# Designing an antibody Fv against a MoaF-like protein

The target was a MoaF-like domain-containing protein from Bacteroidota.

Target sequence: MDKYRNPIFSCLMAVIFWNCSPNSSPKSEGLISKTLEYDYGESVYHLTIESDSTLHWTAVQGTEKGLQGREIYRANWISKDKLFITWGEENGTGVSQVLDFEKGKVFNHLLFGRELYAGEGSIKIVKDSL

Starting Fv: VH: DVQLQESGPSLVKPSQTLSLTCSVTGDSITNGYWSWIRKFPGNRLEYMGYVGDGGYTYYNPSLKSRISITRDTSKNQYYLDLNSVTTEDTATYYCANLPLFYWGQGTLVTVSA VL: DIVLTQSPATLSVTPGNSVSLSCRASQSIINKLHWYQQKSHESPRLLIKYISTLESGIPSRFRGRGRGTRFRLSINSVETEDFGMYFCQQALKFPVTFGGGTKLEIK

The predicted pose of the binder on its target:
């Protein structure tokens, strides 16, 4: 019988739960109601950040042209001008992106089971309505 | 309910232009992208191209410069012209939206002397 | 162009039995794979989007699986209305392409 109880474990469990909370910084507040254009060359999408947890996308060029979706996302700023944003789609696709607003680039990863697609494109703000 | 219906001649002679019309009801063709697809004897399907916003088009490179897809928004119709046809262009031609969720019934076009 | 190869070309089945159809892509298409049914004298009908998402109104006996380059369509307990042609389609790149089809026919 281990007679030494480690109070650090109890404190670490409480601290771990506290530290697992979402980032307290504004997630996408500066982008709410803005529409981003994602240009991958053959494929172009428009993505509107609707709120701190929802986005709407439309395919404006490419094989998916005319499709749209509304997704629940999670995001955090990893620097003043780089946003890490992730969502899942109804078809089981995970989407993770880094948006580099300084360079105007998006780095896009799609995950479906063990299948991975990594691509990049350009990004710009094309609509800013409140 | 969006509905698409192909119309045009069922017989075209070699070297002529195959011309088809797609009539769309239940929606305006200014609100989307409108495709042509064909199915050859033996069940091979080929995506031919589309016309969409502003009249912008995409054409399958396999059709080279033979294909033209146009639209008339006042009639809610769009059109296929395929130039210089041969017997190898004998197929059932379908109109459909992009991303191919709604299809017309198809029309068989035979290219024969 | 991305080539889709369907097998078998023909499947003969007694109603009530289950079947599985294959589609193989010449390169990874991630999850950009759709399935269509075409009965005699009808236009293609969308069954399944993005490998496994059933289109509204499609019976739950239809199921899609796969990833990357290998995909399957399953029909549990085939009904007489299910006989016809089945096509897979990739939506990763233009031109979009179709498989050669599998004919499902009564045994």
């Amino acid at each position: 019988m281990d007679k030494y109880r480690n109070p650090i474990f109890s404190c670490l469990m409480a601290v771990i739960f506290w530290n697992c909370s979402p980032n307290s910084s504004p997630k996408s507040e500066g982008l709410i109601s803005k529409t981003l254009e994602y240009d991958y060359g053959e494929s172009v999408y428009h993505l509107t950040i609707e709120s701190d947890s929802t986005l709407h996308w439309t395919a404006v060029q490419g094989t998916e042209k005319g499709l749209q979706g509304r997704e629940i996302y999670r995001a955090n700023w990893i620097s003043k001008d780089k946003l890490f944003i992730t969502w899942g789609e109804e078809n089981g696709t995970g989407v993770s992106q880094v948006l580099d607003f300084e360079k105007g680039k998006v780095f896009n990863h799609l995950l479906f089971g063990r299948e991975l697609y990594a691509g990049e494109g350009s990004i710009k703000i094309v609509k800013d309505s409140l | 309910d969006v509905q698409l219906q192909e119309s045009g001649p069922s017989l075209v002679k070699p070297s002529q232009t195959l011309s088809l019309t797609c009539s769309v009801t239940g929606d305006s063709i200014t609100n989307g992208y409108w495709s042509w697809i064909r199915k050859f004897p033996g069940n091979r399907l080929e995506y031919m191209g589309y016309v969409g916003d502003g009249g912008y088009t995409y054409y399958n490179p396999s059709l080279k410069s033979r294909i033209s897809i146009t639209r008339d928004t006042s009639k809610n119709q769009y059109y296929l012209d395929l130039n210089s046809v041969t017997t190898e262009d004998t197929a059932t031609y379908y109109c459909a939206n992009l991303p191919l969720f709604y299809w017309g019934q198809g029309t068989l076009v035979t290219v024969s002397a | 162009d991305i080539v889709l190869t369907q097998s078998p070309a023909t499947l003969s089945v007694t109603p009530g039995n289950s079947v599985s159809l294959s589609c193989r892509a010449s390169q990874s298409i991630i999850n950009k794979l759709h399935w269509y049914q075409q009965k005699s004298h009808e236009s293609p009908r969308l069954l399944i989007k993005y490998i496994s998402t059933l289109e509204s109104g499609i019976p739950s006996r239809f199921r899609g699986r796969g990833r990357g380059t290998r995909f399957r369509l399953s029909i549990n307990s085939v009904e007489t209305e299910d006989f016809g042609m089945y096509f897979c389609q990739q939506a990763l790149k233009f031109p979009v392409t179709f498989g050669g089809g599998t004919k499902l026919e009564i045994k």

The starting Fv had no reliable placement on the target. All structures and outcomes here were computed rather than measured, so experiments might disagree. Binder residues carry H: (heavy) or L: (light), and target residues have no prefix. Numbering runs sequentially along each chain.

## Round 1: L:Y50P and L:F94M

Two aromatics, in CDR-L2 and CDR-L3, became proline and methionine. Neither had assignable contacts. The predicted effect on binding, judged against the start, was a reduction. The variant also lacked a settled position, so contacts could not explain the loss.

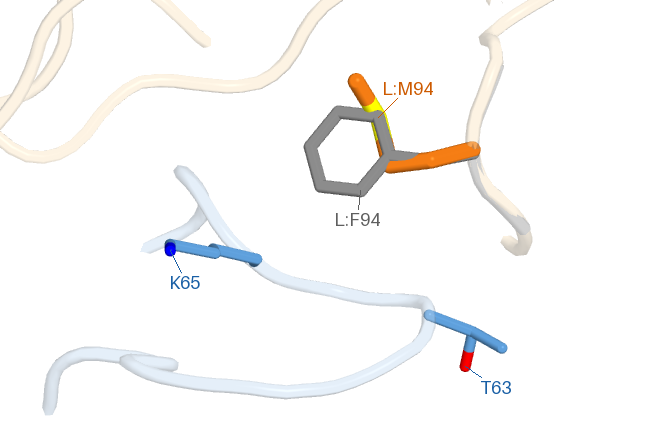
L:F94M near T63 and K65, with the old binder laid onto the new pose (old side chain gray, new orange, target residues blue). Throughout, dashed lines are the polar contacts of just the one model drawn; the text counts only contacts that most of the models share.

## Round 2: H:P99S and H:F101S

Serine replaced a proline and a phenylalanine in CDR-H3, both without known partners. After these changes, the binder showed a loss in predicted affinity relative to the start. It remained unplaced. The serines may have loosened the loop or removed useful nonpolar surface.

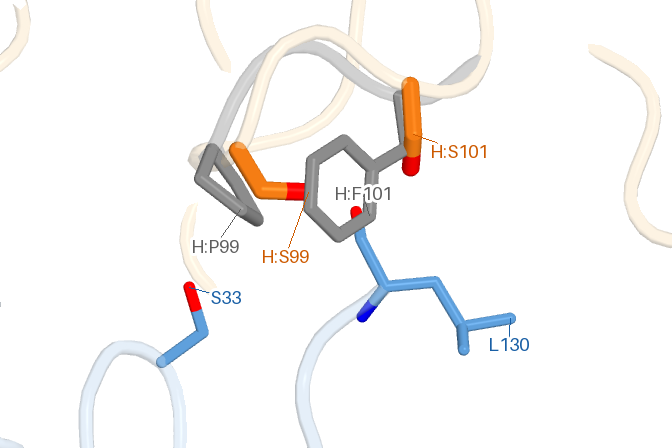
H:P99S and H:F101S with target S33 and L130, the old binder laid onto the new pose.

## Round 3: L:S28G and L:L92F

CDR-L1 lost a hydroxyl and CDR-L3 gained a ring, again at positions with no defined contacts. Following these changes, modelled binding was reduced. No dependable pose emerged to show why, and the start remained the best design so far.

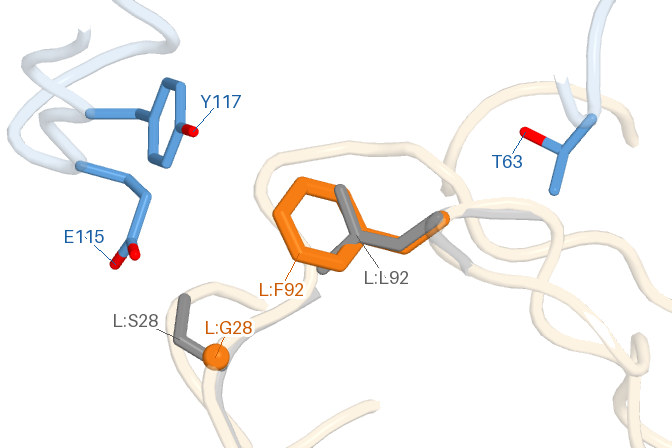
L:L92F and L:S28G with T63, E115 and Y117.

## Round 4: H:G32W and L:N31T

This round looked at tryptophan in CDR-H1 and threonine in CDR-L1, replacing residues with no established contacts. The predicted call was enhanced binding, and both changes were carried forward.

The Fv now had a defined position, with H:W32 against G66 and L:T31 against the strand residue F112. Threonine's methyl group plausibly suited that aromatic ring, while glycine leaves backbone exposed for an indole to cover. Neither change could be credited alone.

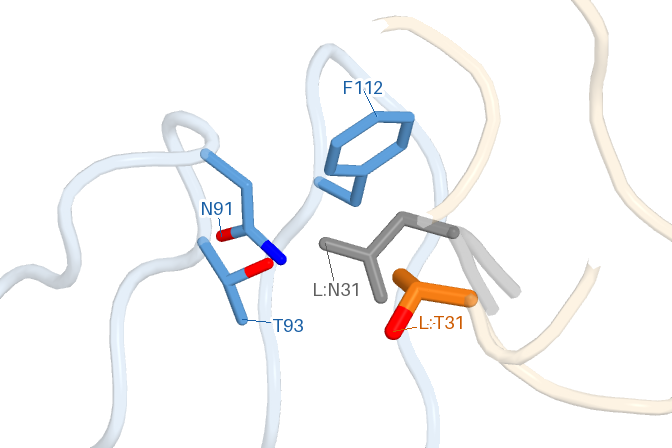
L:N31T with N91, T93 and F112.

## Round 5: H:F101H and L:I51V

H:F101 in CDR-H3 had rested on L67, and L:I51 in CDR-L2 on F112. The computed effect of histidine and valine on binding, judged against the best design so far, was a large reduction. The placement became uncertain. A more polar ring and a shorter aliphatic side chain may each have weakened a hydrophobic contact.

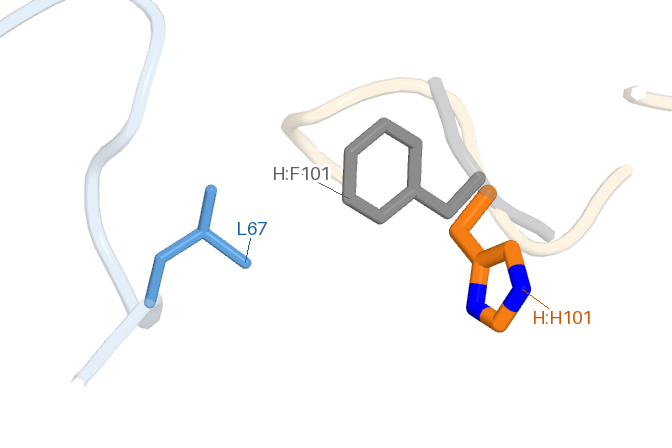
H:F101H beside L67, laid onto the earlier design's pose.

## Round 6: H:Y33G and L:I51A

Two side chains were cut back: H:Y33 in CDR-H1, which lay against K65, and L:I51, which met F112. Afterward, the binder showed lower predicted affinity than the round 4 design. It had no reliable pose. A second loss on shortening L:I51 suggested that F112 favored the full isoleucine, although neither round isolated it.

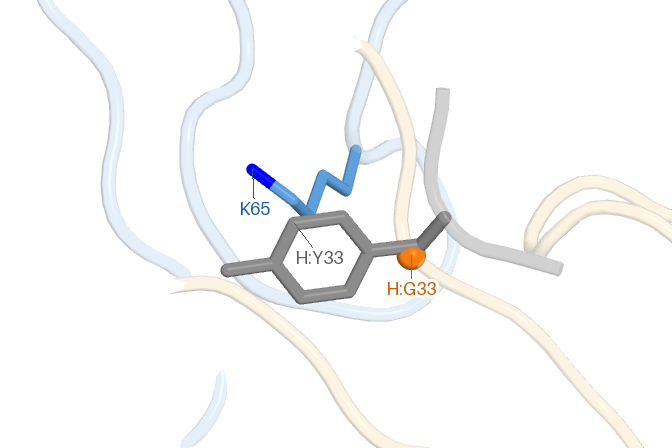
H:Y33G beside K65.

## Round 7: H:P99D and L:T31F

H:P99 had grazed T63 and K65, while L:T31 sat against F112. Following their replacement by aspartate and phenylalanine, modelled binding was sharply reduced. The Fv could no longer be placed with confidence. Losing proline may have relaxed CDR-H3, the new charge may have repelled E64, or the ring may have crowded F112.

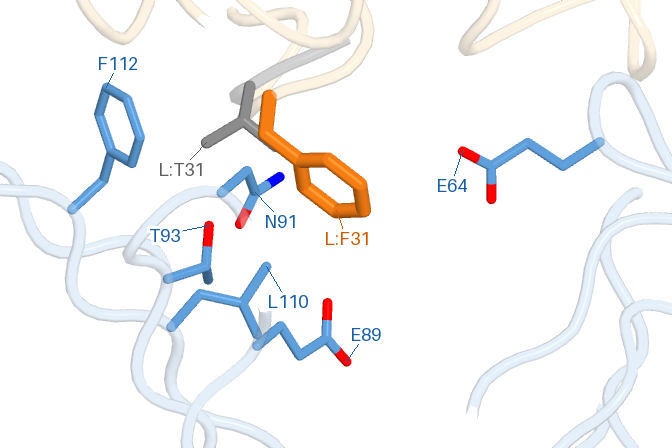
L:T31F among E64, N91, T93, L110 and F112, laid onto the earlier design's pose.

## Round 8: H:Y33L and H:L98I

This round examined two residues that leaned on K65, one in CDR-H1 and one in CDR-H3. The prediction was essentially unchanged binding, so the round 4 design stayed.

H:L33 still met K65, and H:I98 lay against T63. H:W32 gained contact with K65, while L:V96 lost contact with T63. These nonpolar swaps seemed to redistribute packing without adding anything.

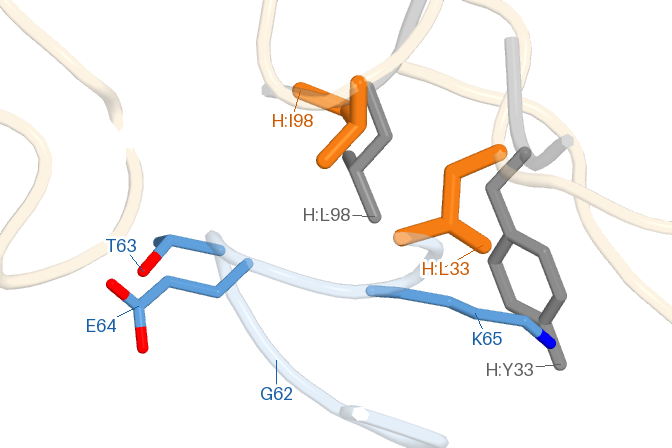
H:L98I and H:Y33L with G62, T63, E64 and K65.

## Round 9: H:P99E and L:K32Q

H:P99 had only brushed T63 and K65, but L:K32 in CDR-L1 lay against E64 and formed a salt bridge with it. The predicted effect of glutamate and glutamine on binding was a steep reduction. No clear pose remained. Removing a positive charge and adding a negative one near E64 probably worked against that loop, and proline's rigidity was also gone.

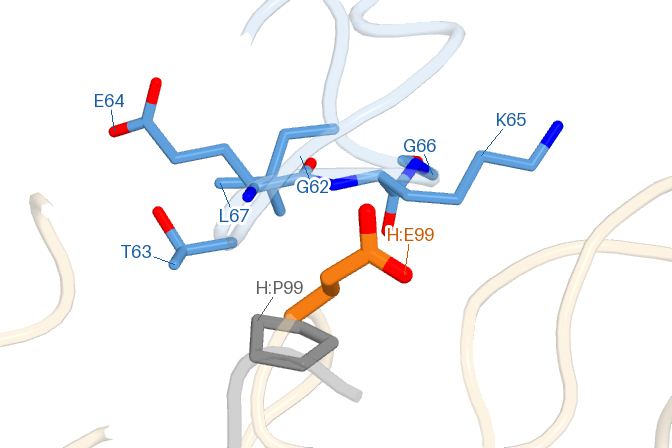
H:P99E beside G62 through L67, laid onto the earlier design's pose.

## Round 10: H:Y33G and H:L98Q

H:Y33 and H:L98, both against K65, became glycine and glutamine. After these changes, the binder showed a large gain in predicted affinity over the round 4 design, and both were kept.

H:Q98 hydrogen-bonded to the T63 backbone and packed against T63 and K65, while H:G33 scarcely reached K65. H:Y50 gained a hydrogen bond to the G62 backbone and contact with K65, and H:Y56 met Q61. L:Y50 lost its packing on E64, and L:G68 its backbone hydrogen bond to Y117.

Glutamine's amide can satisfy exposed loop backbone as leucine cannot, and removing the tyrosine may have let CDR-H2 approach. H:Y33G had also been part of round 6's loss, so the accompanying change evidently mattered.

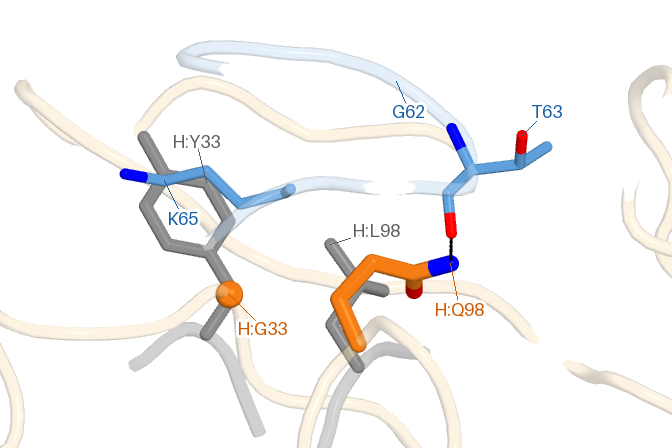
H:L98Q and H:Y33G with G62, T63 and K65.

## Round 11: H:G33W and H:Y50W

Tryptophan replaced H:G33, which skimmed K65, and H:Y50 in CDR-H2, which bonded to the G62 backbone and leaned on K65. Following this, computed binding was greatly reduced from the round 10 design.

H:W33 covered Q61, G62 and K65, but H:W50 made no lasting contact. H:Q98 lost K65, and L:S28 lost its hydrogen bond to E115, although H:W32 gained K65 and L:Y50 regained E64. The added bulk apparently bought packing at the expense of better-fitting polar contacts.

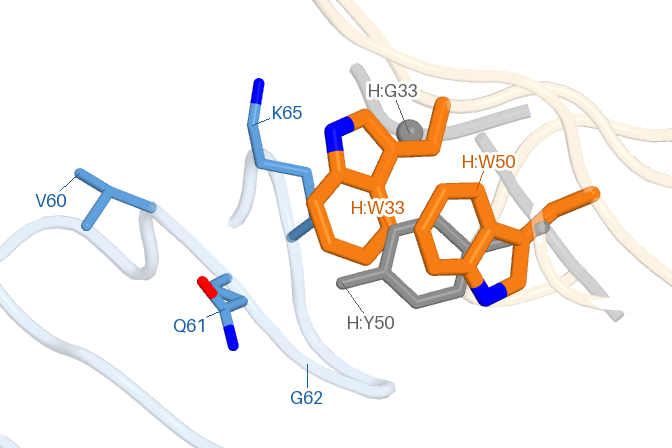
H:G33W and H:Y50W with V60, Q61, G62 and K65.

## Round 12: H:Y56H and L:I30L

This round looked at H:Y56 in CDR-H2, which rested on Q61, and L:I30 in CDR-L1, which spanned L110 and Y117. The predicted call for the replacements was reduced binding.

H:H56 kept Q61, but L:L30 reached only Y117. L:T31 lost its hydrogen bond to T93, and L:L92 its contact with Y117. The losses clustered in the light chain, suggesting that isoleucine's shape fitted these strands better.

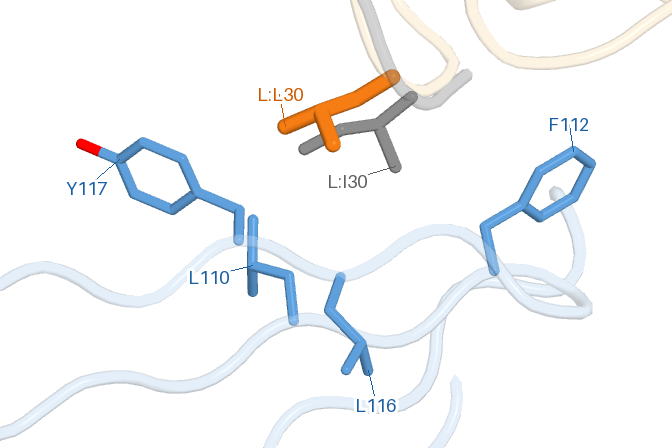
L:I30L with L110, F112, L116 and Y117.

## Round 13: H:W32G and L:L92M

H:W32, lying over G66 and L67, reverted to glycine, and L:L92 in CDR-L3, against Y117, became methionine. The modelled effect on binding, judged against the round 10 design, was an improvement. Both changes were carried forward.

H:G32 only grazed K65, and L:M92 kept the Y117 contact. Flexible methionine may have fitted the ring more comfortably, but its contribution was not isolated. The tryptophan was apparently dispensable by this stage.

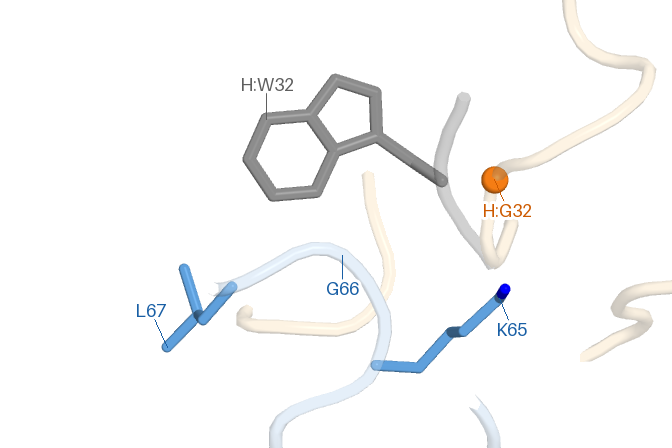
H:W32G with K65, G66 and L67.

## Round 14: H:G33F and L:I30V

H:G33 had lightly touched K65, and L:I30 had bridged L110 and Y117. After the changes to phenylalanine and valine, predicted affinity fell far below that of the round 13 design. The pose became unreliable. As in rounds 11 and 12, a ring may have crowded the loop now held by H:Q98, and isoleucine's substitute may have fitted the strands poorly.

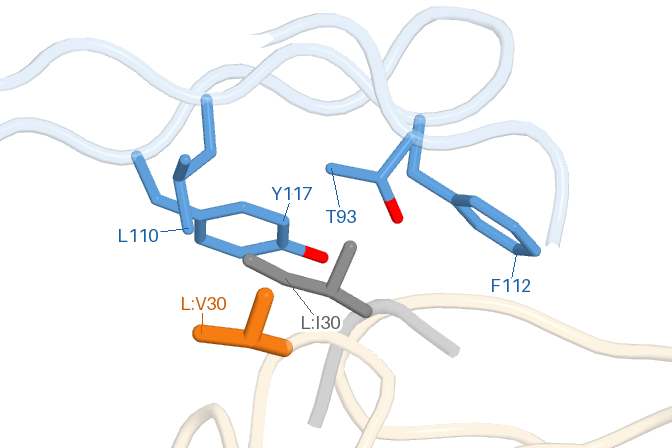
L:I30V with T93, L110, F112 and Y117.

## Round 15: H:Y58L and L:A91S

H:Y58 in CDR-H2 had just reached E42, and L:A91 in CDR-L3 had hydrogen-bonded to T63 through its backbone. Following the changes to leucine and serine, predicted binding was reduced.

H:L58 brushed E42 and G62, and L:S91 kept the backbone bond. L:K32 gained packing on E64, while L:F94 lost G62. These small shifts did not clearly explain the result.

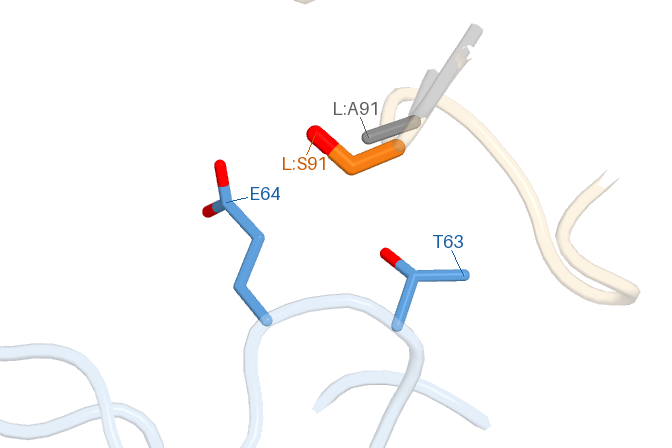
L:A91S with T63 and E64.

## Round 16: H:Y56R and L:K32Y

This round replaced H:Y56, which packed against and hydrogen-bonded to Q61, and L:K32, the salt-bridge partner of E64. The prediction was weaker binding.

H:R56 made only glancing contact with Q61, as did L:Y32 with E64 and L110. Giving up specific polar interactions likely caused the loss, since tyrosine cannot supply lysine's charge and arginine lacks the rigid ring.

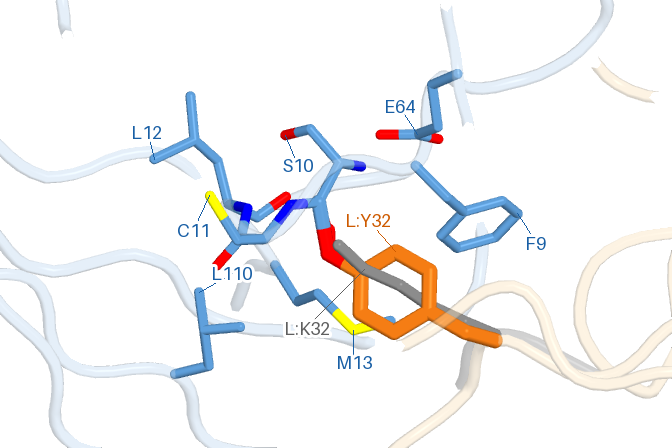
L:K32Y with E64, L110 and target F9 through M13, the old binder laid onto the new pose.

## Round 17: H:G32D and H:P99E

Acidic residues replaced H:G32, at the edge of K65, and H:P99, which by now rested on L67. The computed effect on binding, judged against the best design so far, was a large reduction. The Fv lost its defined placement, as with every acidic replacement of H:P99. A carboxylate probably suited neither nonpolar L67 nor nearby E64, though H:G32D may have contributed.

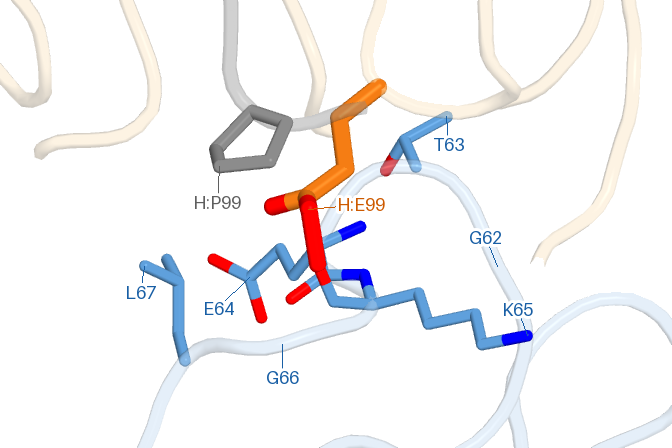
H:P99E with G62 through L67.

## The final design

The round 13 design was the best overall, with a confidently modelled interface and far better predicted binding than the start. It carried H:Y33G, H:L98Q, L:N31T and L:L92M.

Final Fv: VH: DVQLQESGPSLVKPSQTLSLTCSVTGDSITNGGWSWIRKFPGNRLEYMGYVGDGGYTYYNPSLKSRISITRDTSKNQYYLDLNSVTTEDTATYYCANQPLFYWGQGTLVTVSA VL: DIVLTQSPATLSVTPGNSVSLSCRASQSIITKLHWYQQKSHESPRLLIKYISTLESGIPSRFRGRGRGTRFRLSINSVETEDFGMYFCQQAMKFPVTFGGGTKLEIK

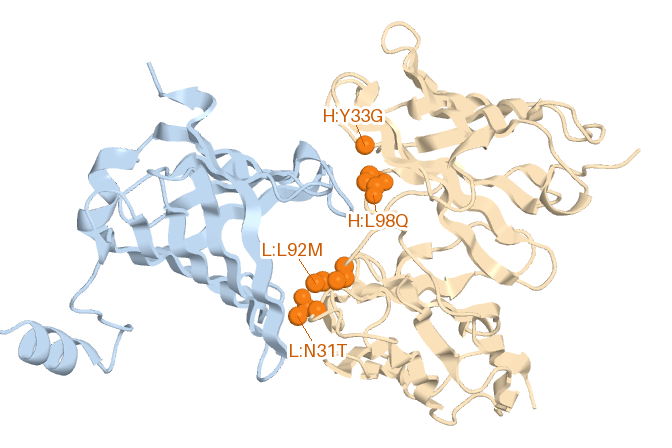
The final complex, with the target pale blue, the binder pale orange and side chains differing from the start as orange spheres.

## What this target wants

Changes always came in pairs, so preferences at single positions remain inferences.

Along Q61 to K65, the predictions favored matched polar partners and room to approach. H:Q98 and H:Y50 both bonded to the G62 backbone in the final model, H:Y56 to Q61, and the L:A91 backbone to T63. L:K32 and H:D53 formed salt bridges with E64 and K65, respectively, while H:G33 left space beside K65. L:F94 covered E42, G62 and T63.

On the nonpolar strand residues, they favored closely fitted hydrophobic side chains: H:P99, H:F101 and L:Y50 on L67, L:I30 across L110 and Y117, L:I51 on F112, and L:M92 on Y117. Compact L:T31 combined F112 packing with a hydrogen bond to T93, and L:S28 bonded to E115.

The predictions disfavored designs with acids at H:99, no positive charge at L:32, substitutes for L:I30 or L:I51, replacements for the CDR-H2 tyrosines, or large rings at H:33 once H:Q98 was present.